# Designing a nanobody against Campylobacter FliW

The starting design is a nanobody that sits on a mostly looped surface of FliW, a flagellar assembly factor from Campylobacter jejuni. All structures and binding effects described here, however believable, are computed and not measured. Numbering is sequential along each chain, with no antibody scheme applied.

Target: MTLAVKCPILGFEETKNMEFSTIDEVFVRLKSLDGKDFSFVLINPYLIRPDYEFDIPTYYQELLSLTPESNMKIFNIVAIAKSIEESTVNFLAPVVINLDNNTMVQVILDTVNYPDFFQADQIANYIKK

Starting design: DVQLQASGGGSVQAGGSLRLSCVASQNLSPTVKMGWYRQVPGSQRERVALILESIISYAGSVEGRFTISRDNAKNSIYLQMNNLKPEDSAVYYCRAHPYRPYWGQGTQVTVSS

The predicted pose of the binder on its target:
Amino acid sequence: MTLAVKCPILGFEETKNMEFSTIDEVFVRLKSLDGKDFSFVLINPYLIRPDYEFDIPTYYQELLSLTPESNMKIFNIVAIAKSIEESTVNFLAPVVINLDNNTMVQVILDTVNYPDFFQADQIANYIKK
Amino acid sequence: DVQLQASGGGSVQAGGSLRLSCVASQNLSPTVKMGWYRQVPGSQRERVALILESIISYAGSVEGRFTISRDNAKNSIYLQMNNLKPEDSAVYYCRAHPYRPYWGQGTQVTVSS
Repeated sequence: MTLAVKCPILGFEETKNMEFSTIDEVFVRLKSLDGKDFSFVLINPYLIRPDYEFDIPTYYQELLSLTPESNMKIFNIVAIAKSIEESTVNFLAPVVINLDNNTMVQVILDTVNYPDFFQADQIANYIKK
Repeated sequence: DVQLQASGGGSVQAGGSLRLSCVASQNLSPTVKMGWYRQVPGSQRERVALILESIISYAGSVEGRFTISRDNAKNSIYLQMNNLKPEDSAVYYCRAHPYRPYWGQGTQVTVSS
């Protein structure tokens, strides 16, 4: 499905539309439809970090037209390494999608409010028994 | 704007059971994370159980004894609490987190020895 980018993505400010697709049960893909040619691999963070949570700043809430009834999804960009365990997740820059109106933003969080969130956090840290 | 009403608290002897209910004032999407928290006076609220679609998580102190469930048609979540202990005594709050948190008013659970 096609998502409208409602706030410029750092380094990719000309991209206004992205294609969302499912890779498998864990990962999804966002592929640019305009601007530079690129794609992201993303994970549903709640599969590995069930307590992952942040408040969405009002600016982004308005851009996405969020209400408590909205069908909202959160995904985090993964930097793929040789193995899943060595791959890293950016917990400081979640992608928020409103599926009711097919819009998206990348929310930039700061470490003062989220001291346990890291930009490159290994998946291995969250799959231990 | 979202109101959460928790109920089902009460007094019970150790080893007993209680079932808490929380009803939301409006139709929350199944994608909204919901949960139960509890607080003893003078302490921080602590996470008890979380539910997001099919993903469920429990605090270690209640795992195996408590069960969270969700009925989207009734805009409700539940907490079945079995084998209750005195240390489970607290005010239990339900919480919904769509893009920011909304809290219920809480329901008192008291477990006597």

In CDR1, Thr31 hydrogen-bonds to the backbone of FliW Met72, while Lys33 reaches the backbone of FliW Pro50 and Tyr52 and forms a salt bridge with FliW Glu53. CDR2 covers the target's Tyr46, Leu47 and Pro50, and the binder's own Glu53 pairs with FliW Lys73. In CDR3, Arg95 and His97 meet the target's Glu53 and Asp55, and Tyr99 lies along its Ile56, Gln61 and Leu66 to Pro68. Each variant adds binder substitutions to the working design, the best so far, and is compared with it.

Variant 1. With Lys33→Trp and Ser57→Tyr, predicted binding is much weaker. Trp33 still touches FliW Glu53 but gives up the salt bridge and backbone hydrogen bonds, while Tyr57 meets FliW Pro50 as serine did. Losing lysine's positive charge beside an acidic loop is the likelier cause.

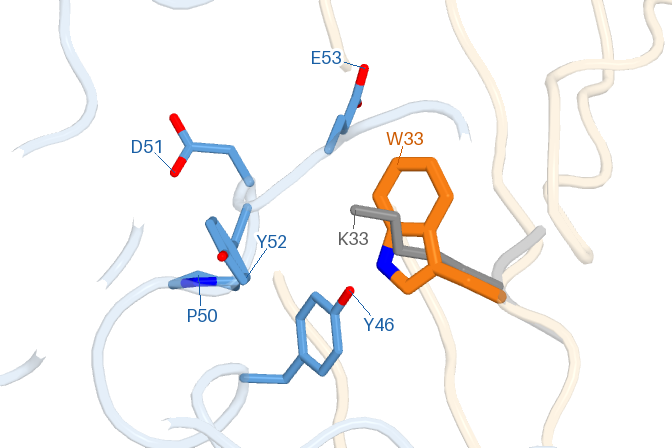
Lys33→Trp near FliW Tyr52 and Glu53, with the old side chain gray, the new one orange and target residues blue. Dashes in these pictures mark polar contacts in a single prediction; the text counts only contacts that most of the models share.

Variant 2. Leu28→Trp, Ser57→Tyr and Tyr99→Ser together score below the working design. Ser99 keeps the backbone pairing with FliW Ile56 and hydrogen-bonds to FliW Gln61, but is too short to cover the target's Leu66, Thr67 and Pro68. The other substitutions keep their old partners, so that uncovered surface may explain the drop.

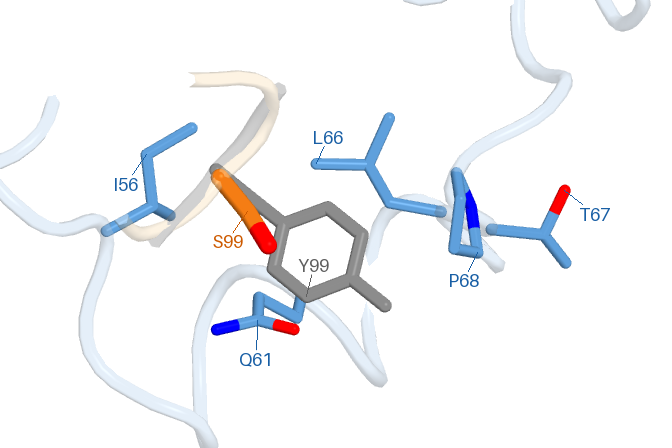
Tyr99→Ser with FliW Ile56, Gln61, Leu66, Thr67 and Pro68.

Variant 3. Thr31→Met, Glu53→Ser and Pro101→Arg are predicted to diminish binding. Met31 loses the hydrogen bond to the FliW Met72 backbone, and Ser53 cannot form the salt bridge with FliW Lys73. Arg101 gains one with FliW Asp55, and binder Ser29 makes new hydrogen bonds, but these apparently do not compensate.

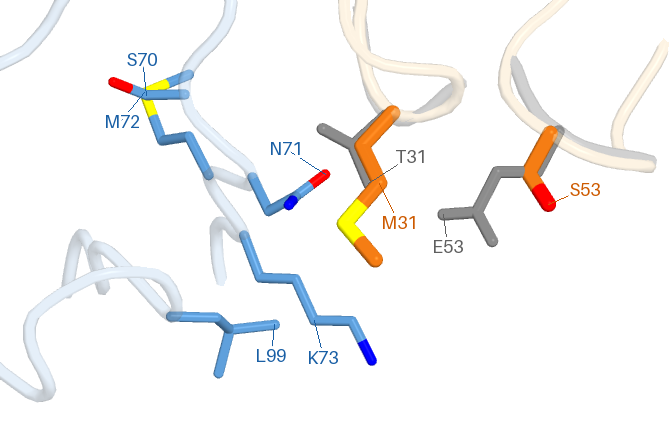
Thr31→Met and Glu53→Ser near FliW Asn71, Met72 and Lys73.

Variant 4. After Leu52→Ile, Ser57→Asp and Arg100→Thr, the modelled interface improves, and this becomes the working design. Ile52 still rests against FliW Tyr46, Asp57 stays beside FliW Pro50, and Thr100 only grazes FliW Asp55, as arginine did. The contacts do not explain the gain.

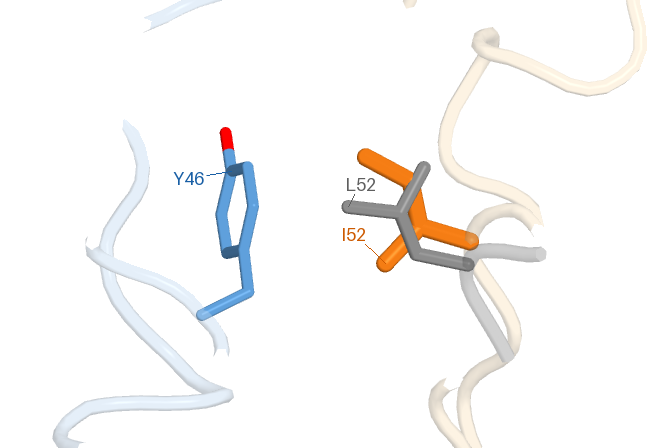
Leu52→Ile beside FliW Tyr46.

Variant 5. Gln26→Tyr, Ser29→Met and Lys33→Tyr make predicted affinity decrease sharply. Tyr33 can hydrogen-bond to FliW Glu53, but a neutral hydroxyl is probably a poor substitute for lysine's charge, and the bond to the FliW Tyr52 backbone goes too. Tyr26 loses a hydrogen bond to FliW Glu69, while Met29 settles against FliW Asn71.

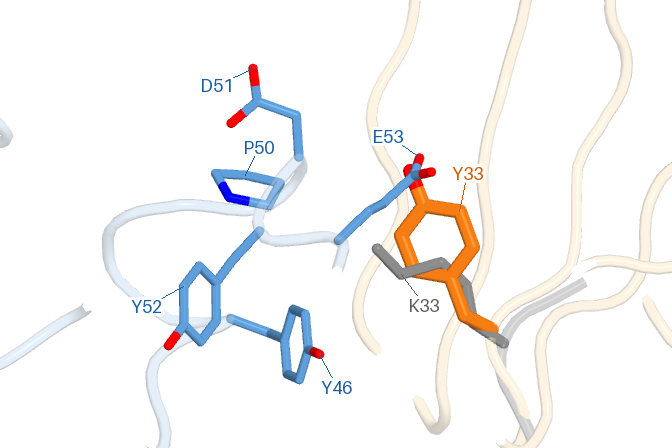
Lys33→Tyr near FliW Tyr52 and Glu53.

Variant 6. With Ser29→Gln and Lys33→Asp, the modelled interface deteriorates greatly. Gln29 merely adds contact with FliW Asn71. Asp33 puts a negative charge next to FliW Glu53, so an attraction presumably becomes a repulsion.

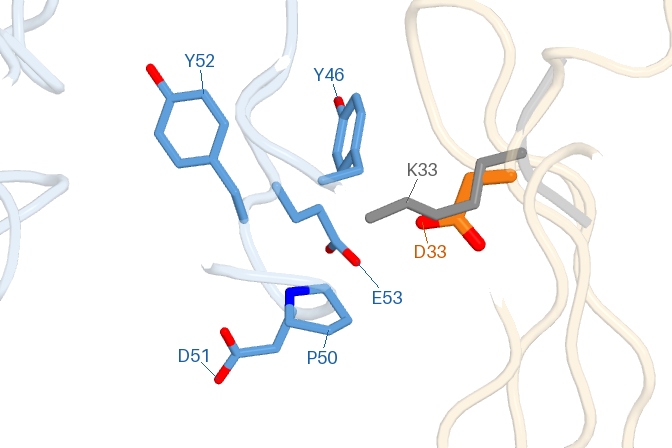
Lys33→Asp near FliW Tyr52 and Glu53.

Variant 7. For Thr31→Pro, Asp57→Ser and Tyr99→Met, predicted binding is weaker. Proline has neither a hydroxyl nor a backbone NH, and the hydrogen bond to FliW Met72 disappears. Met99 reaches the same residues as tyrosine, and Ser57 stays at FliW Pro50. Position 31 shows the clearest loss, though the others may contribute.

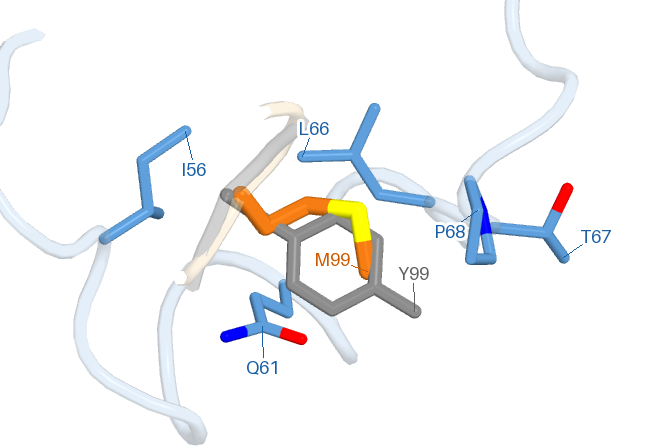
Tyr99→Met with FliW Ile56, Gln61, Leu66, Thr67 and Pro68.

Variant 8. Pro98→Leu and Pro101→Gly are predicted to boost binding, and both are carried forward. Leu98 keeps the contact with FliW Pro68 and extends to FliW Met72, a suitable nonpolar partner. Gly101 remains at the margin of FliW Asp55. The added hydrophobic contact may help, as may freeing CDR3 from its rigid prolines.

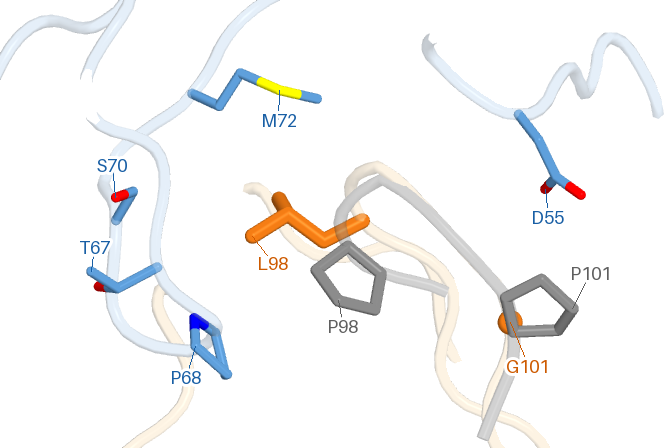
Pro98→Leu and Pro101→Gly with FliW Asp55, Pro68 and Met72.

Variant 9. The combination of Ile52→Leu, Arg95→Lys and Tyr102→Ser scores below the working design. Leu52 still meets FliW Tyr46, Lys95 retains the salt bridge to FliW Glu53, and Ser102 loses only a glancing contact. Binder His97, however, no longer hydrogen-bonds to FliW Asp55, so even conservative changes may disturb their neighbors.

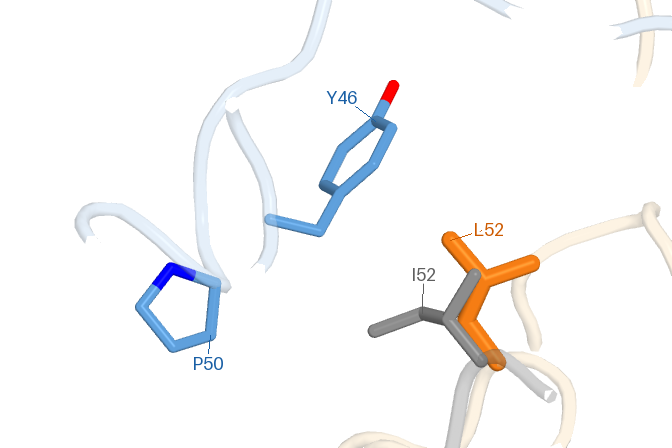
Ile52→Leu with FliW Tyr46 and Pro50.

Variant 10. Leu28→Gly with Leu98→Pro scores far below the working design. No reliable bound arrangement emerges, so new contacts cannot be read. Leu98 had covered FliW Pro68 and Met72, but earlier designs tolerated proline there. A glycine that loosens CDR1, or the combination itself, may therefore be responsible.

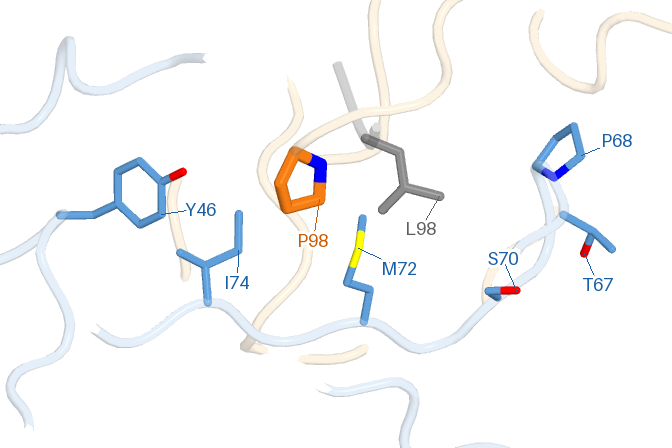
Leu98→Pro near FliW Pro68 and Met72.

Variant 11. With Ile52→Phe and Asp57→Leu, predicted affinity decreases steeply. Phe52 still touches FliW Tyr46, but Leu57 hardly reaches FliW Pro50. Binder Leu50 and Ile55 also lose hold of the target's Pro50 and Leu47, respectively, which suggests that the added bulk displaces CDR2.

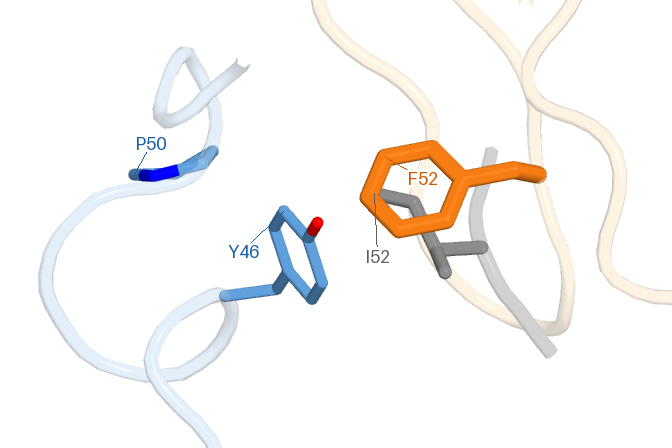
Ile52→Phe with FliW Tyr46 and Pro50.

Variant 12. Lys33→Ile, Glu53→Asp and His97→Tyr leave predicted binding far weaker. Ile33 touches FliW Tyr46 but offers no charge to FliW Glu53. Binder Asp53 keeps its charge yet seems too short to pair with FliW Lys73. Tyr97 hydrogen-bonds to the target's Phe54 backbone instead of its Asp55.

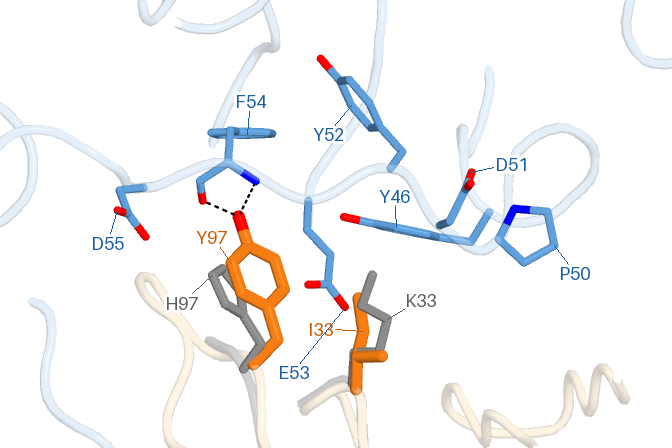
His97→Tyr and Lys33→Ile near FliW Tyr46, Glu53, Phe54 and Asp55.

Variant 13. The modelled interface deteriorates with Leu28→Met, Leu50→Phe and Tyr102→Arg. Met28 only brushes FliW Pro68, Phe50 keeps leucine's contact with FliW Pro50, and Arg102 finds no lasting partner. CDR1 even gains contacts, so the reason for the decline is unclear.

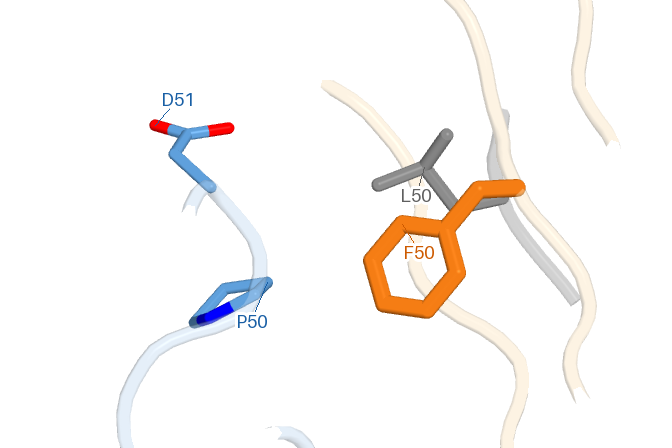
Leu50→Phe beside FliW Pro50 and Asp51.

Variant 14. Ser29→His, Lys33→Val and Arg95→Tyr are predicted to diminish binding greatly. His29 preserves a hydrogen bond to FliW Asn71, but Val33 and Tyr95 remove both positive partners of FliW Glu53. A neutral hydrogen bond from Tyr95 probably cannot replace those salt bridges.

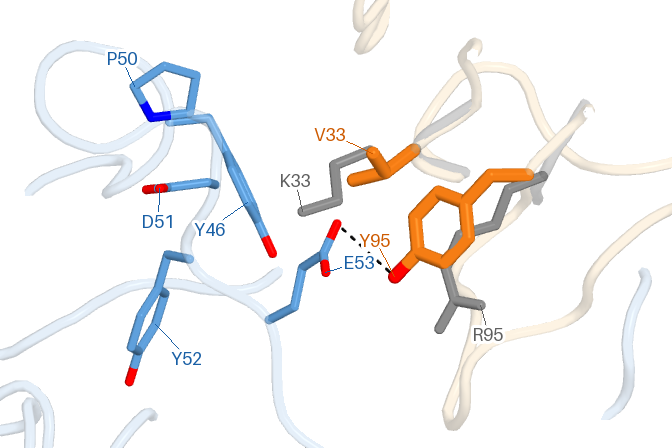
Lys33→Val and Arg95→Tyr near FliW Tyr46 and Glu53.

Variant 15. With Thr31→Ser and Val32→Trp, predicted affinity increases, and both join the working design. Ser31 keeps the bond to the FliW Met72 backbone and adds one to FliW Asn71. Where valine made no stable contact, Trp32 lies against FliW Pro68 and hydrogen-bonds to its backbone, plausibly through the indole NH. Binder Ser29 also engages the backbone of this target loop, although binder Val2 and Leu98 let go of FliW Pro68.

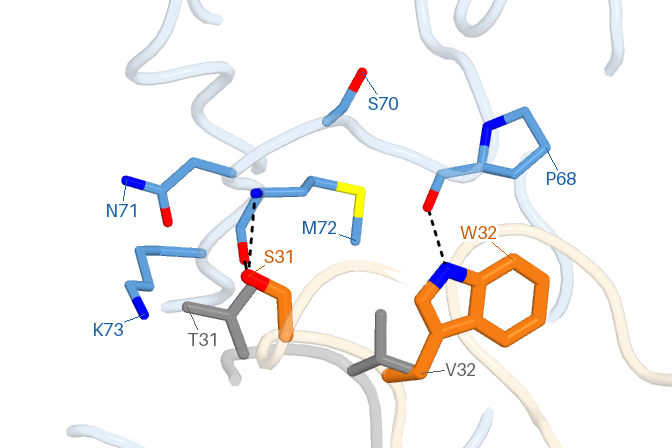
Thr31→Ser and Val32→Trp with FliW Pro68, Asn71 and Met72.

Variant 16. Ser31→Asn, His97→Leu and Leu98→Phe score far below the working design. Asn31 loses the bond to FliW Asn71, and Leu97 makes neither of histidine's hydrogen bonds to the target's Phe54 backbone and Asp55. Phe98 touches more of the target, but apparently not enough to offset these polar losses.

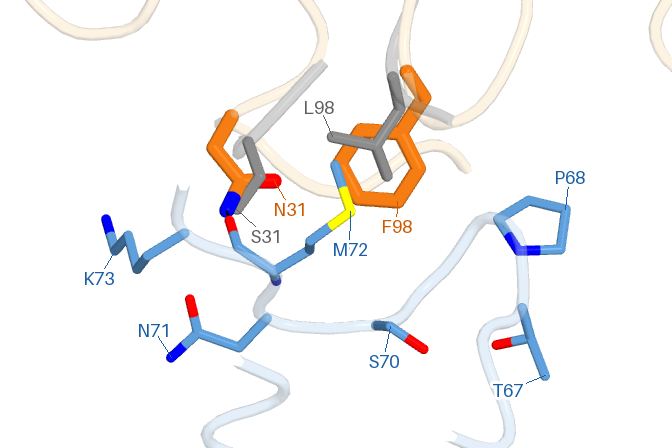
Ser31→Asn and Leu98→Phe near FliW Pro68, Ser70, Asn71 and Met72.

Variant 17. Predicted binding is weaker with Leu98→Tyr and Tyr99→His. Tyr98 gains hydrogen bonds to the backbone of FliW Thr67 and Ser70, but the smaller His99 no longer reaches FliW Leu66 and Thr67. Binder Ser31 and His97 also lose hydrogen bonds, so the cost may be spread across the interface.

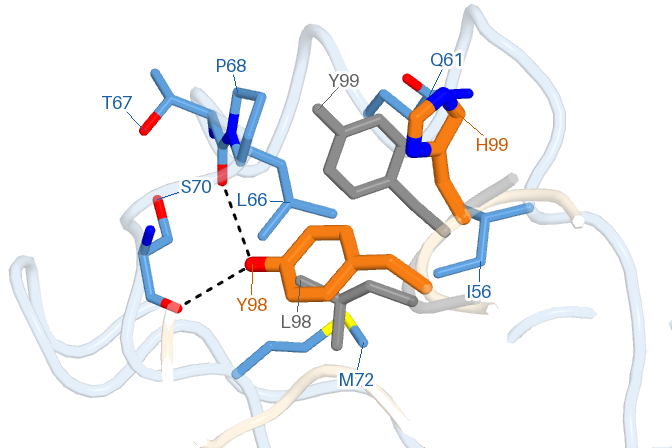
Tyr99→His and Leu98→Tyr near FliW Ile56, Leu66, Thr67 and Ser70.

Variant 18. With Ser31→Asp, Lys33→Leu and His97→Asn, the modelled interface deteriorates severely. The nanobody cannot be placed on the target with confidence. The replaced residues had bonded to FliW Asn71, Met72, Glu53 and Asp55, so the variant probably removes too many anchors at once.

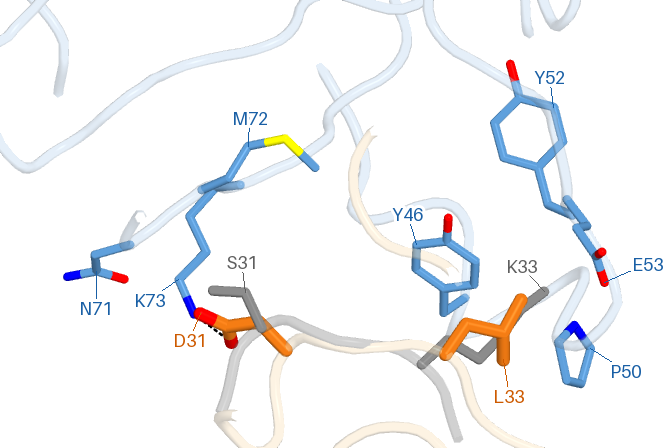
Lys33→Leu and Ser31→Asp near FliW Glu53, Asn71 and Met72.

The best design overall is variant 15, which carries Thr31→Ser, Val32→Trp, Leu52→Ile, Ser57→Asp, Pro98→Leu, Arg100→Thr and Pro101→Gly. Its predicted binding is far stronger than that of the starting design, and its interface is modelled with confidence.

Final design: DVQLQASGGGSVQAGGSLRLSCVASQNLSPSWKMGWYRQVPGSQRERVALIIESIIDYAGSVEGRFTISRDNAKNSIYLQMNNLKPEDSAVYYCRAHLYTGYWGQGTQVTVSS

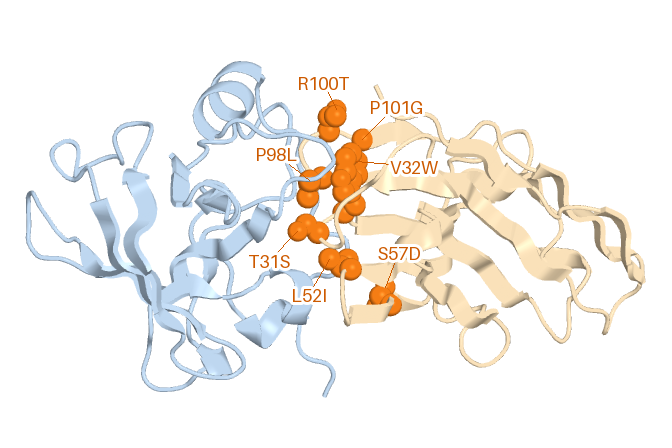
The final complex, with FliW pale blue, the binder pale orange and side chains that differ from the start shown as orange spheres.

What FliW wants from a binder is inferred from grouped substitutions, so no single one is tested alone. Most consistently, the predictions favor positive charge at FliW Glu53, supplied by binder Lys33 and Arg95. Every variant replacing Lys33, whether with an aromatic, aliphatic or acidic residue, scores far lower. They also favor binder His97 as a hydrogen-bonding partner for FliW Phe54 and Asp55, and a full-length glutamate at binder position 53 to reach FliW Lys73.

Along the target loop from Pro68 to Met72, the predictions favor small hydroxyl side chains at binder positions 29 and 31, tryptophan at 32 and leucine at 98. Binder Tyr99 supplies a large ring spanning FliW Ile56, Gln61, Leu66 and Thr67, while the aliphatic binder residues Leu50, Ile52 and Ile55 cover the target's Tyr46, Leu47 and Pro50. The changes to avoid, on these predictions, are adding bulk to CDR2, shrinking position 99, and trading salt bridges or hydrogen bonds for extra surface contact.